User: A loop tryptophan, beside a phenylalanine and amid acidic residues, marks this site on the Invasion associated locus B (IalB) protein from Devosia. How are mutations in my minibinder judged?

Target: MRRALLIAAFCLVASSAQAAWQFSDVSDEDGEAYKGWAVDVSGELEAQIFCDDWFPDAMDITIYTAEKYDAKASYPESGVMKVRIDDRKSVEVTAFYDEHEGELLVYTSSLEAEGVDEVLLAMARANSSIGFSFEGRDWRFPAENVFDVIEKMANACPTESNTP

Starting binder: DDDDDDERDELLERIKELYQEAYRELLARLAEIYESSPDDLTDEEREEVREIKEEITSIYRIVREIAKDPRYDKMGKFRRDDRRRR

Folding the sequences together gives this model.
Amino acid sequence: MRRALLIAAFCLVASSAQAAWQFSDVSDEDGEAYKGWAVDVSGELEAQIFCDDWFPDAMDITIYTAEKYDAKASYPESGVMKVRIDDRKSVEVTAFYDEHEGELLVYTSSLEAEGVDEVLLAMARANSSIGFSFEGRDWRFPAENVFDVIEKMANACPTESNTP
Amino acid sequence: DDDDDDERDELLERIKELYQEAYRELLARLAEIYESSPDDLTDEEREEVREIKEEITSIYRIVREIAKDPRYDKMGKFRRDDRRRR
Repeated sequence: MRRALLIAAFCLVASSAQAAWQFSDVSDEDGEAYKGWAVDVSGELEAQIFCDDWFPDAMDITIYTAEKYDAKASYPESGVMKVRIDDRKSVEVTAFYDEHEGELLVYTSSLEAEGVDEVLLAMARANSSIGFSFEGRDWRFPAENVFDVIEKMANACPTESNTP
Repeated sequence: DDDDDDERDELLERIKELYQEAYRELLARLAEIYESSPDDLTDEEREEVREIKEEITSIYRIVREIAKDPRYDKMGKFRRDDRRRR
């Protein structure tokens, strides 16, 4: 009984760790770049926070939707994305459609929208889940490790005060 | 073939230098405006901030389109990280 319960608890923790937010230093000789990212429970979607030394003081958030980009569709230039923290409180931000290698992307950037910092702060407070809703689409990601990753991003991302 | 790679690397570095310098000048101007008017901006300052932000957005969108070309996206801006190095 007790050994079975411990094994089950251990397996649940391991499953959460696999879906947890991760930090990647993708810097090379030509510049600094950093990513915070997570996949959804299906493993098909990715949410990514990005910064680089091209744009100090700026961060992007991108959803890789696993949906094929349809060149015949009429995608609006922009719209309102709701970011839901723990299926409760939401923060709104302007977001944009984009395409890469045939995949439909939805993204926002502090260089194109107000309130991206507020979104990141709200995400950092998540305990169970982070959801994104955009024009009838709805995506959900784990919250495991998100505070640590956003903190790492805040410390690593280039700022104007740190550039020559 | 090797010459082509070197030419692309030089071009990318020149593009980065050009747009990064322009971006930094715009950020510096924003900082000056907010430092000189910490409580509230004048109407003229609000218009200048709006113009600066529009120019920053233009620069970002150009660089974003450049980065979609794998020849210029050395840092993998658009690469999904769940499949890193694929």

Expert: The structures are computer models, and the binding effects are predicted from them rather than measured.

User: Rate Y23H/R24H/K53S as positive, negative, or null for affinity.

Expert: Negative, by prediction. Binder Tyr23 rests against target Phe55, Pro56 and Leu111 and hydrogen-bonds to that proline's backbone, whereas histidine only grazes the patch. Binder Lys53's salt bridge to target Glu114 also goes, so either loss could matter.

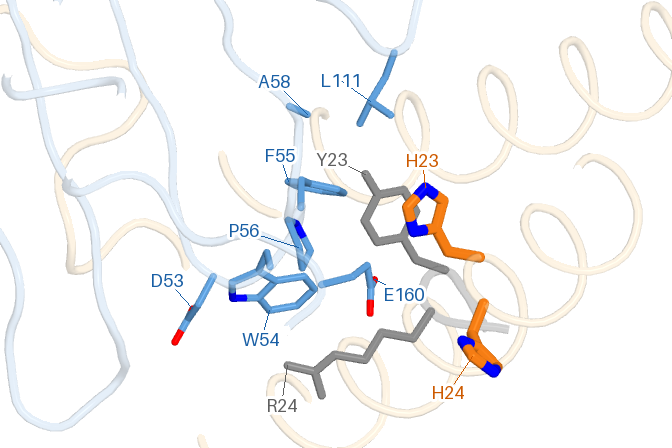
Y23H and R24H near target Phe55, Pro56 and Leu111, with old side chains gray, new ones orange and target residues blue. Here and below, any dashes link polar atoms that lie close in one sampled model; a bond that most other predictions lack is treated as absent in the text.

User: I'm planning to introduce R24L/G76F/F78E. What happens to binding?

Expert: Predicted binding decreases sharply, with no reliable placement. Originally, binder Gly76 bonds through its backbone to target Lys35, and binder Phe78 lies against target His100 and Leu105. Added bulk or charge may disrupt these contacts.

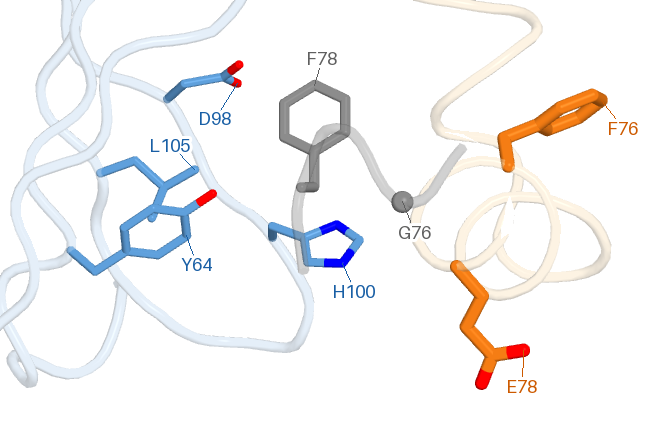
F78E and G76F overlaid on the earlier pose, near target His100 and Leu105.

User: Would you expect D82E to destabilise the complex?

Expert: No, predicted stability stays about the same. Binder Asp82 touches target Val39 and makes a backbone hydrogen bond to target Glu46. Glutamate loses both, perhaps offset by escaping the nearby negative charge.

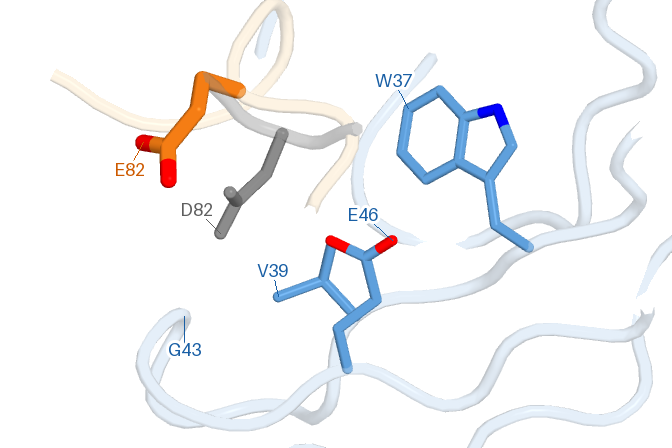
D82E near target Val39 and Glu46.

User: If the R80N variant were made, would it lose grip?

Expert: No, its modelled grip is much the same. Binder Arg80's contacts with target Glu44, Tyr64 and Glu103 vanish, suggesting they are dispensable, salt bridge included.

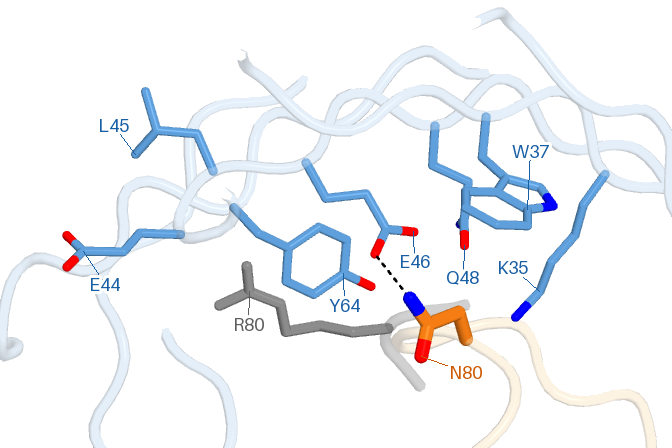
R80N near target Glu44 and Tyr64.

User: Is R64I an improvement over the running best?

Expert: No, it's a large predicted step backward, without a dependable pose. Binder Arg64 pairs with target Asp98 and leans on target Tyr107. Isoleucine lacks the charge and reach that probably suit this spot.

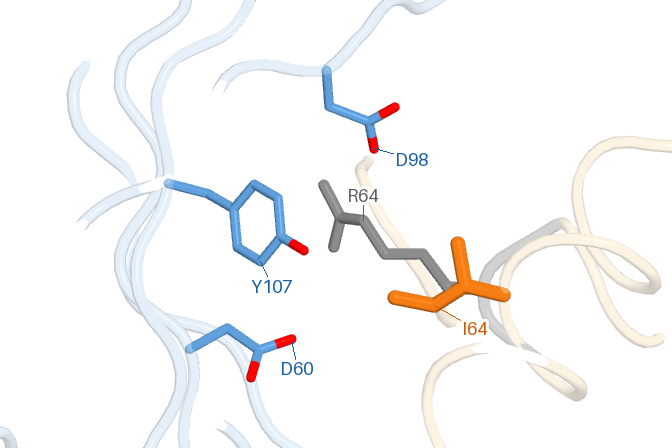
R64I near target Asp60, Asp98 and Tyr107.

User: Is it correct to say that R24A/K68P/D81E outperforms the running best?

Expert: No, it is predicted to underperform badly, and its placement is uncertain. Proline removes binder Lys68's salt bridge to target Asp98 and may distort the second helix. Binder Asp81's contacts with target Ser24, Trp37 and Glu46 could also suffer.

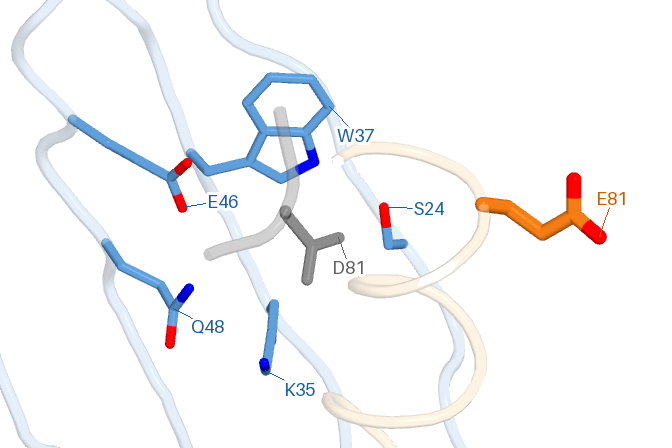
D81E overlaid on the earlier pose, near target Ser24, Trp37 and Glu46.

User: Rate R84W as positive, negative, or null for affinity.

Expert: Null is the prediction. Neither side chain at this tail position holds a lasting contact with the target.

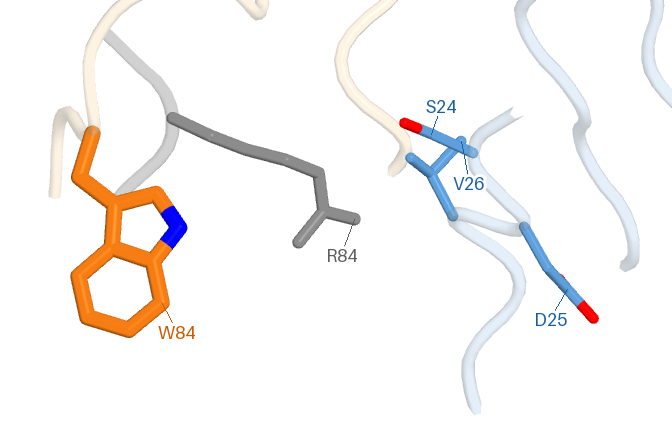
R84W near target Ser24, Asp25 and Val26.

User: What happens to binding if I introduce Q20L?

Expert: Predicted binding increases, making this the running best. Binder Gln20 touches target Trp54 and hydrogen-bonds to the backbone of target Asp53. Leucine contacts both Trp54 and neighbouring Phe55, while binder Arg24 takes over the backbone bond. A nonpolar side chain plausibly suits those aromatic rings better.

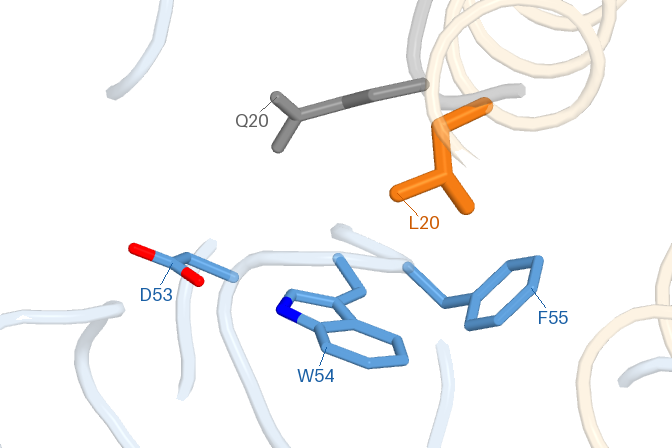
Q20L near target Asp53, Trp54 and Phe55.

User: Would you expect K16R/Y60K/R84V, added to Q20L, to destabilise the complex?

Expert: Yes, strong destabilisation is predicted. Binder Tyr60 nestles among target Phe55, Ser109, Leu111 and Glu112. Lysine gains salt bridges to target Asp60 and Glu112 but packs less broadly, and in the shifted pose binder Arg61 loses that glutamate. Charge may be a poor substitute for the ring, though Y60K is not isolated.

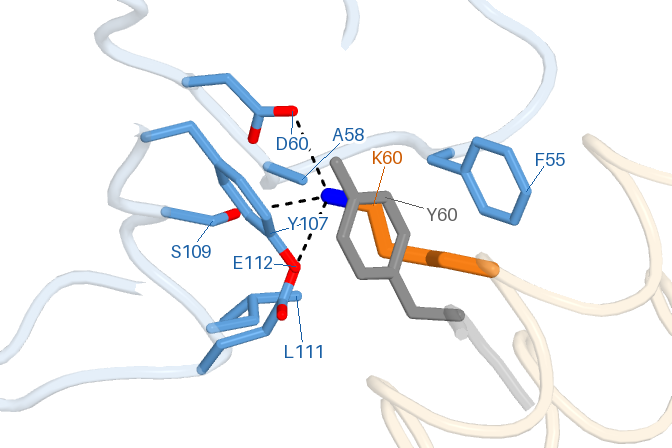
Y60K near target Phe55, Asp60 and Glu112.

User: Would the Y23M variant lose grip?

Expert: Yes, its computed grip loosens greatly, leaving no trustworthy pose. Methionine cannot reproduce binder Tyr23's ring against target Phe55 and Leu111, or its hydrogen bond to target Pro56. Hydrophobicity alone seems insufficient.

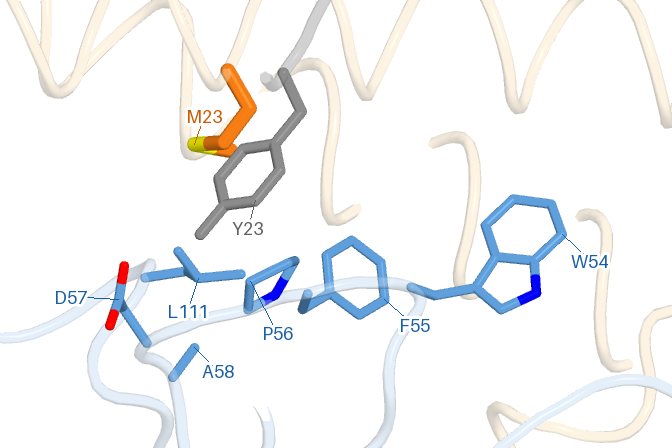
Y23M near target Phe55, Pro56 and Leu111.

User: Is R24I/R64K/Y72K an improvement over the running best?

Expert: No, it's a predicted step backward. Binder Ile24 trades arginine's hydrogen bonds for packing against target Pro56 and Glu160. The pose moves, and binder Lys72 pairs with target Asp98 while binder positions 64 and 68 lose it. The new bridge apparently fails to compensate.

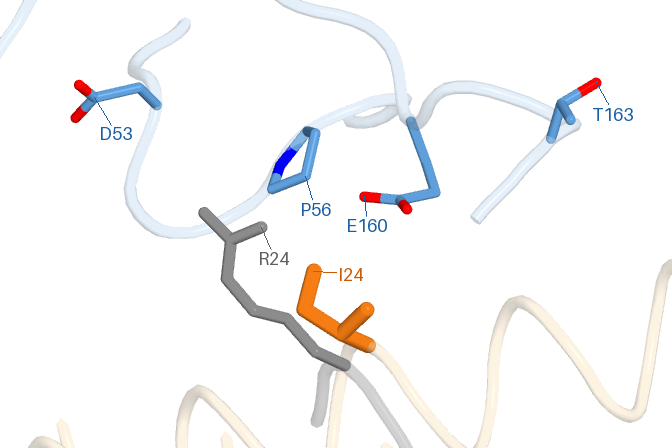
R24I near target Asp53, Pro56 and Glu160.

User: Is it correct that R79M outperforms the running best?

Expert: No, it underperforms heavily in the predictions, with no convincing placement. Binder Arg79 bonds to target Lys35 and Gln48 through its backbone, which methionine shares, so the contacts don't explain this.

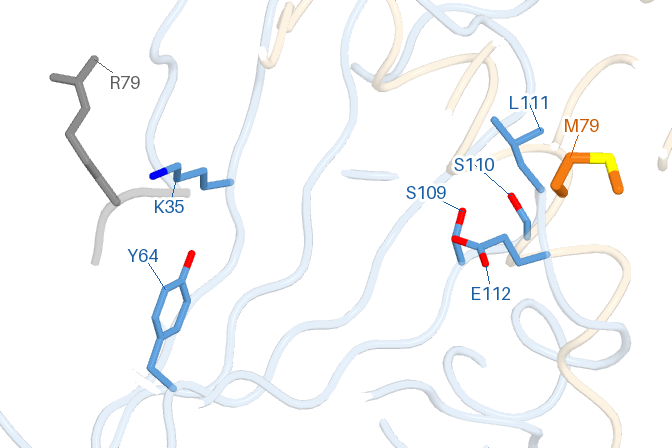
R79M overlaid on the earlier pose, with target Lys35 and Tyr64.

User: Rate R80M/R84V/R85G as positive, negative, or null for affinity.

Expert: Positive, by prediction, so these join Q20L in the running best. None of the new residues steadily touches the target, and binder Arg80's bridge to target Glu103 disappears. The pose rearranges: binder Lys16 pairs with target Asp53, and binder Tyr19 meets target Phe55 as binder Leu20 and Tyr23 leave it. The benefit appears indirect, and no single mutation can be credited.

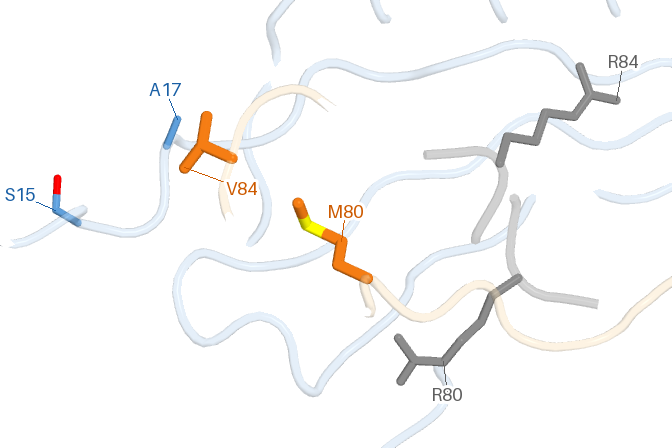
R80M and R84V, with the old binder overlaid on the new pose and target Ser15 and Ala17 drawn.

User: I'm planning to add R8I/Y72F/R79P. What happens to binding?

Expert: Predicted binding drops steeply. Binder Tyr72's contact with target His100 is lost, while binder position 79, previously free, meets target Trp54 in an altered pose. Binder position 8 stays out of contact. Proline may redirect the tail, but the cause is unresolved.

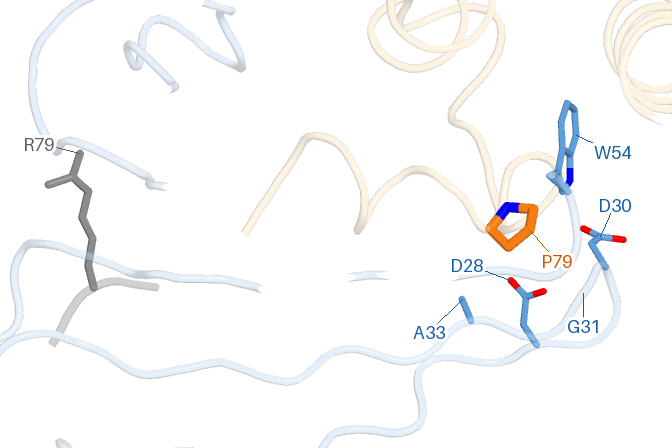
R79P near target Trp54, with the old binder overlaid on the new pose.

User: Would you expect L27F/R71F/R79L to destabilise the complex?

Expert: Yes, severe destabilisation is expected, and no credible pose emerges. Binder Leu27 touches target Glu160, while binder Arg71 lies against target Trp54 and Phe55 and pairs with target Asp52. Phenylalanine cannot keep that salt bridge, though replacing binder Arg79 may also contribute.

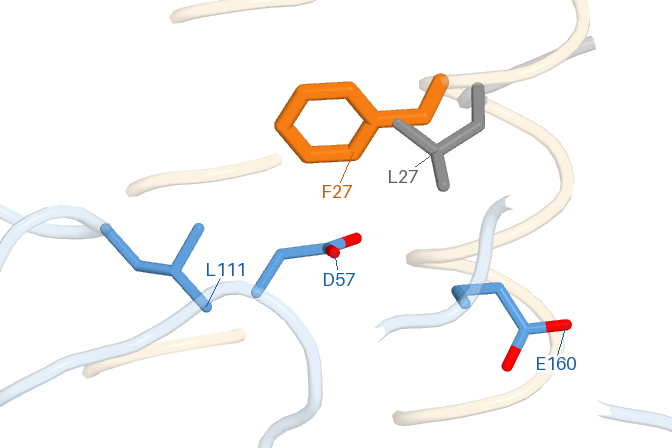
L27F overlaid on the earlier pose, near target Asp57, Leu111 and Glu160.

User: Which design is best overall, and what does this target want?

Expert: Q20L/R80M/R84V/R85G is predicted to bind far better than the start: DDDDDDERDELLERIKELYLEAYRELLARLAEIYESSPDDLTDEEREEVREIKEEITSIYRIVREIAKDPRYDKMGKFRMDDRVGR

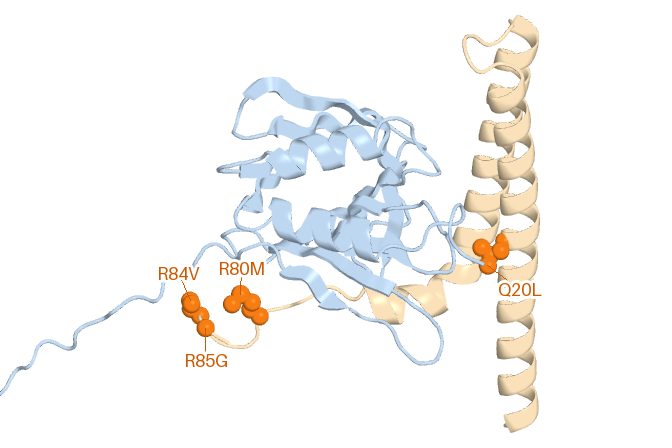
The final complex, with the target pale blue, the binder pale orange and side chains differing from the start as orange spheres.

The predictions favor covering target Trp54 and Phe55 with nonpolar surface, here from binder Leu12, Tyr19, Tyr60, Val63 and Ala67. Nearby, they prefer leucine to glutamine at binder position 20, and tyrosine to histidine or methionine at 23.

Around that patch, they favor long, positive side chains: binder Lys16 meets target Asp53, binder Arg61 meets target Glu112, binder Arg64 and Lys68 meet target Asp98, and binder Arg71 meets target Asp52. Binder residues 74 to 78 extend the interface along the target's strands through packing and hydrogen bonds, while the tail beyond Arg79 tolerates several changes.

The clearest things to avoid are replacing binder Tyr23, Arg64 or Arg79, each costly in a single mutation. Combined variants also caution, less conclusively, against removing binder Tyr60's ring or Arg71's charge, or putting proline in the second helix.